Student: The target is elongation factor Ts from Synechococcus elongatus: MAEISAKLVKELREKTGAGMMDCKKALNENDGDLQKAIEWLRQKGIASAEKKSGRTAAEGLVGSYIHTGGRVGVLVEVNCETDFVARGDKFQELVRSIAMQIAACPNVEFVKVEDIPAEIAEREKAIEMGRDDLANKPENIREKIVVGRIEKRLKELTLLDQPYIRDPNISVAELVKQSIAELGENIQVRRFTRFVLGEGIEKAESDFAAEVAAQAAAAQS

The starting design is a 63-residue minibinder: SEEKDEELIVLIFYLMRKRARKESKKELKELKKEVNEILKSAGMSERVQKIVKKAFDLVIESK

This is the structural model for those sequences.
């Protein structure tokens, strides 16, 4: 039985921005452990955001990101419920972060798994079913492994399942849900487009390490 | 600057994911070491180095 002090509740509130009652609940549920309570509140915010996900969200922003040097460009539509939130700094920063994420993830072609056409999912299934490394496994084991591999492959194609580039410990989906909890409105990434200079045109490969070194040096000047 | 740091992170993620399509787990581990050394030599913050390290680890483990 841990006693939850007012000082500890205040500390959690200051670290998380959550309401007083929610902070008390988090500490009670976690025996006064501050770090566990922080994580508990994060998961609760995700659950609360899920309750808002059915609301109509027709406001928002068309955001953009053009990577320095002009070789990658992104447009993305992110929706929220009111113009007030849409004009707010926190929403605008979310939209820019999502645009940067799309630029950073050339493998991503869909917002979420539900957007993947069935033909693509069937193609991935056929490839995984045909792999030789499963030949000696019982059929029920093979099927279970294939299901897991397909799930992983399809998630690689979706924006919401990607590790967030500014904090890879959370997904983009978790970032959006945290923003819904913070802003109190449903938020949805609707659609995006990305242009990559020269994509689909055959050209010589660049030197990865040289590009990183050059841009790192520019970041320090 | 923070903005330039984030642009560098975008570039590294982009290039890493393009290489991961054709590189082995071993080759990506060597690239991770090379990129980490470049970031240290350039004086990049611990935040940038930690983010890049985690990103490589996630891609390598997914192979």
């Amino acid at each position: 039985m841990a006693e939850i002090s007012a000082k500890l509740v205040k500390e959690l509130r200051e670290k998380t921005g959550a309401g007083m009652m929610d902070c008390k609940k988090a500490l009670n549920e976690n025996d006064g452990d501050l770090q566990k309570a922080i994580e508990w509140l994060r998961q609760k915010g995700i659950a609360s955001a899920e309750k808002k996900s059915g609301r109509t969200a027709a406001e928002g922003l068309v955001g953009s990101y053009i990577h320095t040097g002009g070789r990658v460009g992104v447009l993305v539509e992110v929706n929220c419920e009111t113009d007030f939130v849409a004009r707010g700094d926190k929403f605008q920063e979310l939209v820019r972060s999502i645009a940067m994420q799309i630029a950073a993830c050339p493998n991503v072609e869909f917002v979420k798994v539900e957007d993947i056409p069935a033909e693509i999912a069937e193609r991935e299934k056929a490839i995984e079913m045909g792999r030789d490394d499963l030949a000696n496994k019982p059929e029920n084991i093979r099927e279970k492994i294939v299901v897991g591999r397909i799930e992983k492959r399809l998630k690689e194609l979706t924006l919401l399942d990607q590790p967030y580039i500014r904090d890879p410990n959370i997904s983009v989906a978790e970032l959006v849900k945290q923003s819904i909890a913070e802003l109190g409105e449903n938020i949805q990434v609707r659609r995006f487009t990305r242009f990559v200079l020269g994509e689909g045109i055959e050209k010589a490969e660049s030197d990865f390490a040289a590009e990183v070194a050059a841009q790192a040096a520019a970041a320090q000047s | 600057s923070e903005e330039k740091d984030e642009e560098l992170i975008v570039l590294i993620f982009y290039l890493m994911r393009k290489r991961a399509r054709k590189e082995s787990k071993k080759e990506l581990k060597e690239l991770k070491k090379e990129v980490n050394e470049i970031l240290k030599s350039a004086g990049m913050s611990e935040r940038v180095q930690k983010i890049v390290k985690k990103a490589f680890d996630l891609v390598i483990e997914s192979k």

How does it sit?

Tutor: All structures and binding outcomes here are computed, not measured. The binder's first helix supplies most of the interface: Val10, Phe13 and Tyr14 gather around target Ala104, while Leu8, Ile12 and Leu15 meet the target's C-terminal helix, from Phe208 onward. The second helix also lies against that target helix, and the third rests on the target loop around Arg166.

Student: What does the first step, Leu11Asn with Ile12Thr, do?

Tutor: Predicted binding is reduced, so the starting design remains the parent sequence, the one we build on. In the first helix, Leu11 lies against target Gln215 and Ile12 against target Val212, whereas their polar replacements only graze the target. Lost hydrophobic packing is a likely cause, though neither replacement can be singled out.

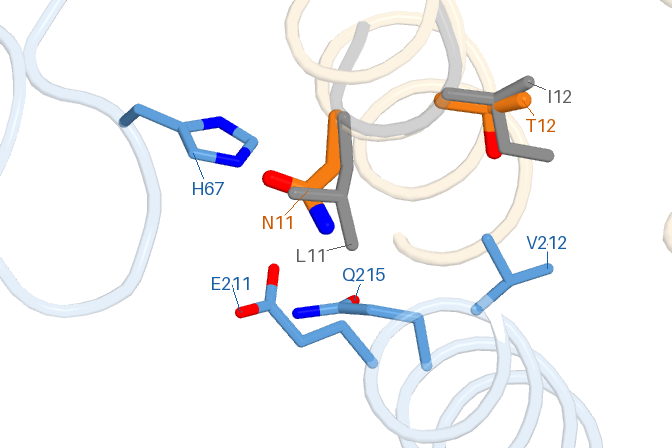
Leu11Asn and Ile12Thr, with old side chains gray, new ones orange, and target His67, Glu211, Val212 and Gln215 blue. The close-ups each come from a single predicted structure, whose polar contacts are dashed; the discussion ignores those that don't recur across predictions.

Student: What about Leu11Ser with Glu34Gln?

Tutor: The pair is expected to enhance affinity, and both enter the parent sequence. Ser11 trades leucine's contact with target Gln215 for a hydrogen bond to target His67. In the second helix, Gln34 touches target Ala209 more lightly than glutamate does. A small hydroxyl side chain may suit the space beside the histidine, but the credit belongs to the pair.

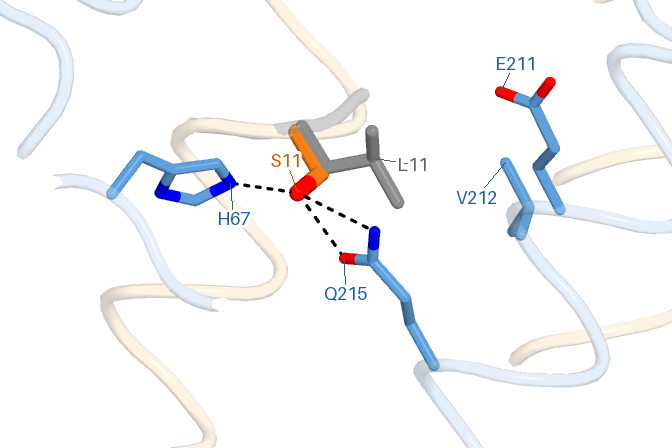
Leu11Ser beside target His67, Glu211, Val212 and Gln215.

Student: And Glu7Leu with Lys63Gln?

Tutor: The predicted effect is negative, and neither is kept. Position 7, in the first helix, shifts from target Thr68 to His67, while binder Val10 and Phe13 lose contact with target Ala103 and Ala104, respectively. The binder's last residue only brushes target Lys152 either way. The leucine may unsettle the first helix's seating.

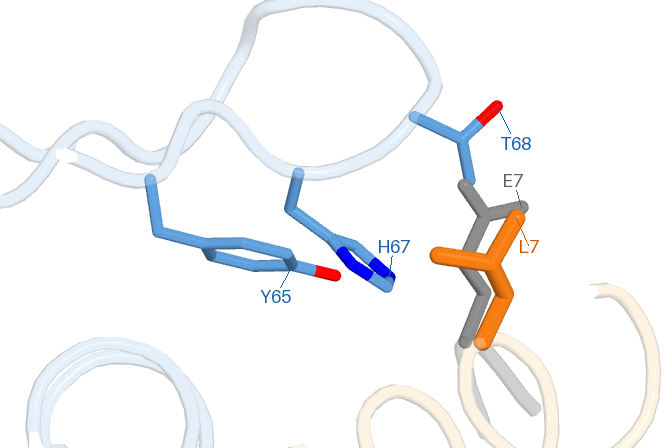
Glu7Leu with target Tyr65, His67 and Thr68.

Student: How do Lys4Val, Ile38Phe and Phe56Tyr fare together?

Tutor: They give a predicted loss and are dropped. Val4 still meets target Ala219 but lacks lysine's hydrogen bond to the target Ala218 backbone. Ile38, in the second helix, fits among target Ala209, Val212 and Ala213; phenylalanine moves to Ala216 and Ala217, perhaps because it is too bulky for the original spot. Position 56 makes no lasting target contact in either form.

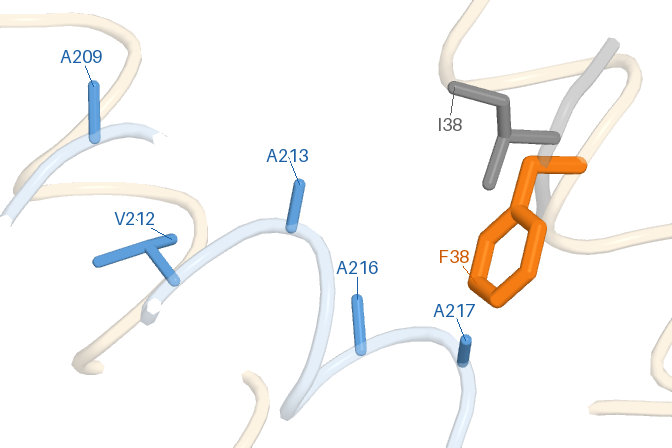
Ile38Phe alongside target Ala209, Val212, Ala213, Ala216 and Ala217.

Student: What happens with Leu15Met alone?

Tutor: Predicted binding is essentially unchanged, and the parent sequence keeps leucine. Both side chains rest against target Phe208 and Glu211, so one medium-sized hydrophobic residue seems able to stand in for the other.

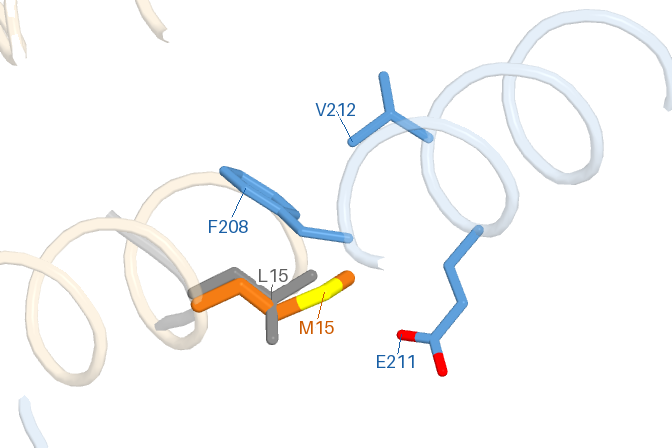
Leu15Met near target Phe208, Glu211 and Val212.

Student: What about Lys4Met, Ser11Asn and Tyr14Trp?

Tutor: This variant is expected to be a much weaker binder and is set aside. Met4 loses the hydrogen bond to target Ala218, and Asn11 gives up the one to target His67, leaning on Gln215 instead. Trp14 preserves tyrosine's contacts with target Ala104 and Pro106. The missing bonds or the larger ring could be responsible; this step cannot separate them.

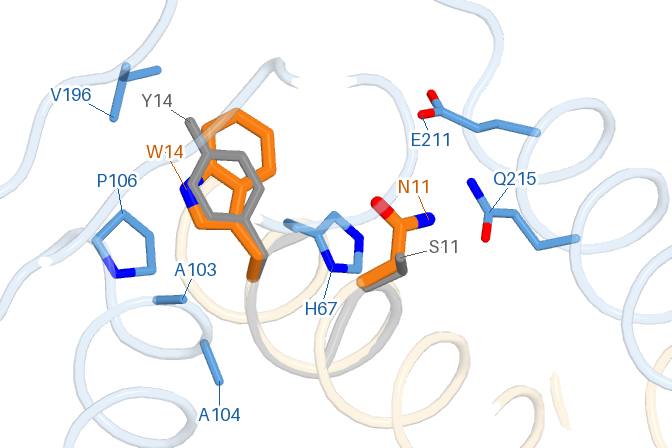
Tyr14Trp and Ser11Asn amid target His67, Ala103, Ala104, Pro106, Val196, Glu211 and Gln215.

Student: And Tyr14Met by itself?

Tutor: It is expected to reduce affinity, so tyrosine stays. Methionine retains the backbone hydrogen bond to target Ala104 and the contact with Pro106, and reaches target His67 and Val72, but no longer packs against Ala104. A flat ring may fill this site better than a flexible chain.

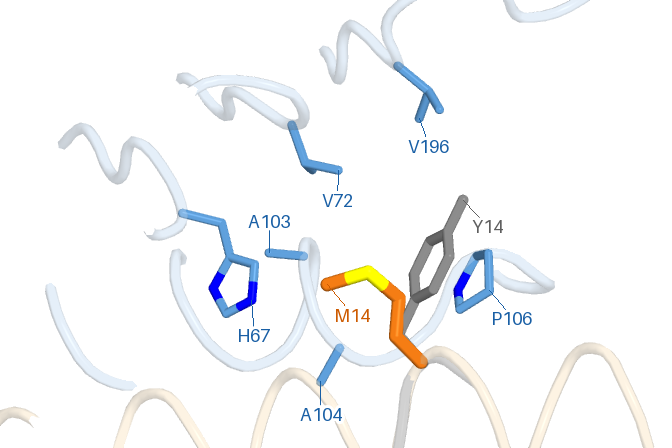
Tyr14Met among target His67, Val72, Ala103, Ala104, Pro106 and Val196.

Student: What does Ile9Phe do?

Tutor: It brings a large predicted loss and is not kept. Either residue contacts target Ile165, but with phenylalanine, binder Tyr14 loses its backbone hydrogen bond to target Ala104, and binder Val10 parts from target Ala103. The extra bulk plausibly nudges the first helix out of place.

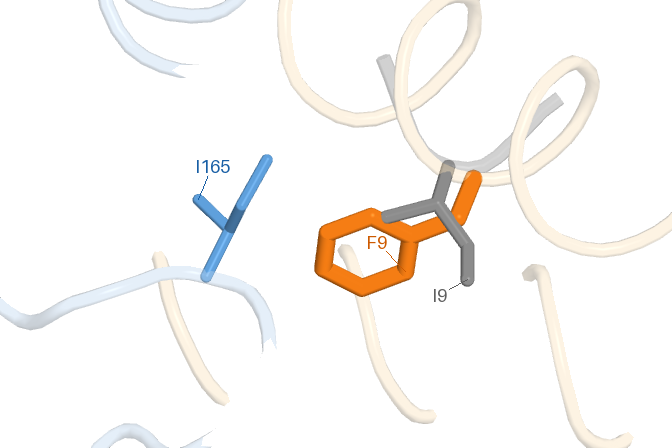
Ile9Phe next to target Ile165.

Student: How about Glu6Leu with Ala42Val?

Tutor: The predicted effect is about neutral, and the parent sequence stands. Leu6 exchanges a salt bridge with target Arg166 for nonpolar contact with target Met100 and Ile165, while still touching the arginine. Position 42, in the second helix, meets target Ala216 either way. New packing may offset the lost charge pair.

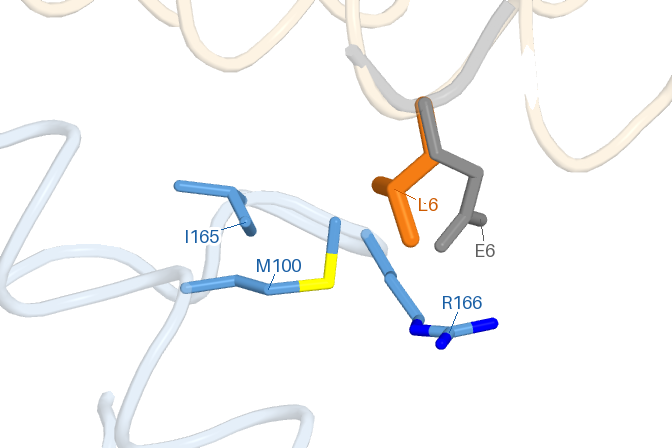
Glu6Leu with target Met100, Ile165 and Arg166.

Student: And Lys22Ser with Val35Phe?

Tutor: Predicted binding is slightly reduced, so neither carries forward. Short, uncharged Ser22 cannot make lysine's salt bridge to target Glu205. In the second helix, position 35 moves from target Phe208 to Ala209 and Val212. Either change might account for the small cost.

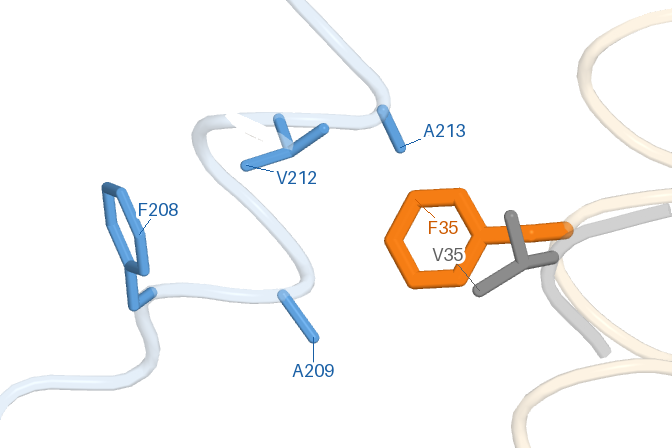
Val35Phe beside target Phe208, Ala209, Val212 and Ala213.

Student: What comes of Leu8Asp?

Tutor: The predicted effect is strongly negative, and leucine stays. Leu8 nestles against target Gln215 and Ala216, whereas aspartate only skims Gln215 and Ala219. A short, charged side chain probably gives up hydrophobic packing here without finding a partner for its charge.

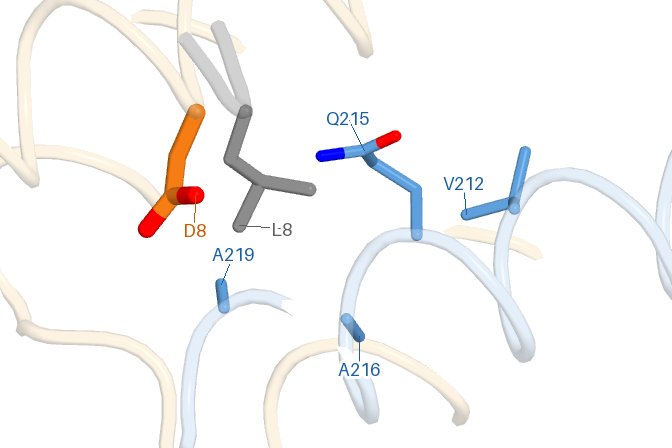
Leu8Asp facing target Val212, Gln215, Ala216 and Ala219.

Student: What about Ser1Val with Glu6Asp?

Tutor: A weaker binder is expected, so the parent sequence holds. Ser1 has only a glancing contact with target Ala219, and Val1 has no lasting one. Asp6 keeps both the packing and the salt bridge with target Arg166. In the third helix, Leu58 and Ser62 lose contacts with target Pro168 and Lys152, but the replacements' own contacts do not explain the result.

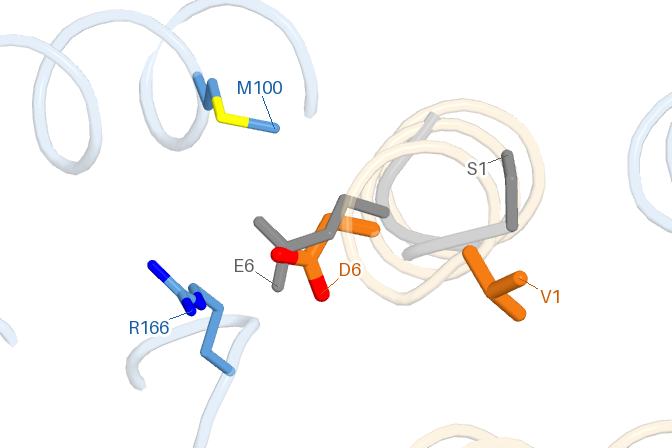
Glu6Asp and Ser1Val, shown with target Met100 and Arg166.

Student: How do Glu6Asp, Tyr14Phe and Lys22Arg fare?

Tutor: Predicted binding is improved, and all three join the parent sequence. Asp6 and Arg22 maintain the salt bridges to target Arg166 and Glu205, although Asp6 no longer packs against the arginine. Phe14 keeps tyrosine's contacts and adds target Val72 and Val196. Removing the hydroxyl may let the ring settle among these nonpolar residues, but no step tests that alone.

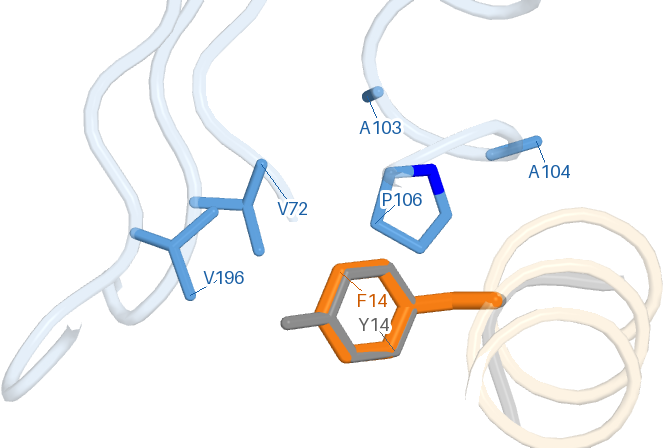
Tyr14Phe among target Val72, Ala103, Ala104, Pro106 and Val196.

Student: And Arg17Asn?

Tutor: That is a predicted gain, and it is kept. Arg17, in the first helix, lies along target Pro106 and Asn107 and hydrogen-bonds to target Gln162. Asparagine gives up that bond, stays against Pro106, and forms hydrogen bonds involving backbone atoms with target Ala104 and Asn107. Binder Arg21 also engages Asn107 now. A compact amide seems to match this stretch of the target better than a long, charged chain.

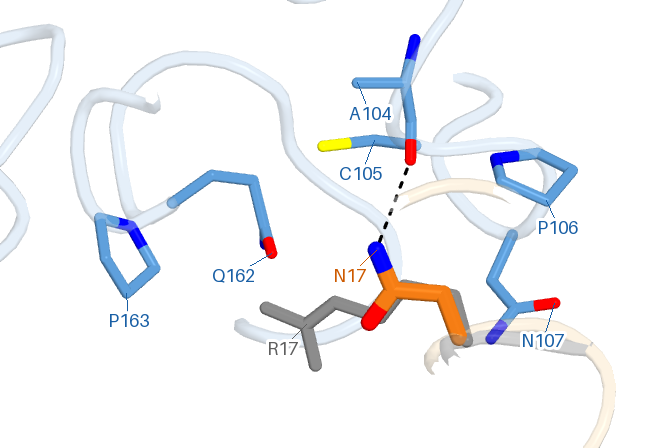
Arg17Asn with target Ala104, Cys105, Pro106, Asn107, Gln162 and Pro163.

Student: Which design is best overall?

Tutor: The one carrying Glu6Asp, Leu11Ser, Tyr14Phe, Arg17Asn, Lys22Arg and Glu34Gln. Its predicted binding is greatly improved over the start, and its interface is modelled with confidence.

Its sequence is: SEEKDDELIVSIFFLMNKRARRESKKELKELKKQVNEILKSAGMSERVQKIVKKAFDLVIESK

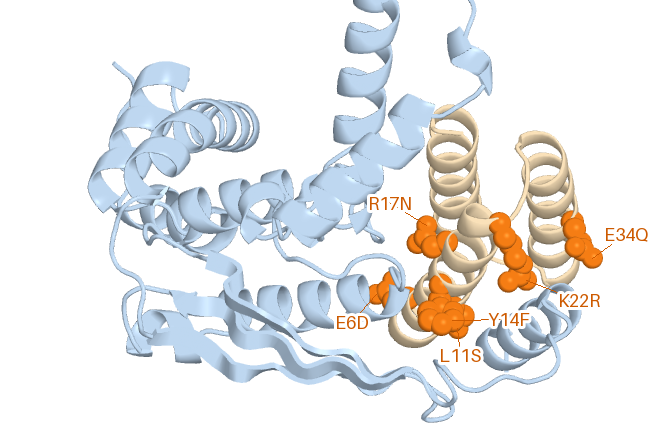
The whole final complex, with the target pale blue, the binder pale orange, and side chains that differ from the start as orange spheres.

Student: So what does this target want from a binder?

Tutor: The predictions favor a closely fitted hydrophobic face. Binder Ile9, Val10, Phe13 and Phe14 cover the region around target Ala104 and Ile165, while binder Leu8, Ile12, Val35 and Ile38 hold the target's C-terminal helix, helped by leucine or methionine at 15.

They also favor small hydrogen-bonding residues: asparagine at 17 near the target Ala104 backbone, and serine at 11 beside target His67. An acid at 6 and a base at 22 complement target Arg166 and Glu205, though leucine at 6 appears tolerable. Of the retained replacements, only Arg17Asn is tested alone.

The clearest things to avoid are aspartate at 8, a bulky ring at 9 and methionine in place of the ring at 14. With less certainty, since they come in combinations, the predictions also disfavor nonpolar replacements at 4 and 7, asparagine at 11, tryptophan at 14 and phenylalanine at 38.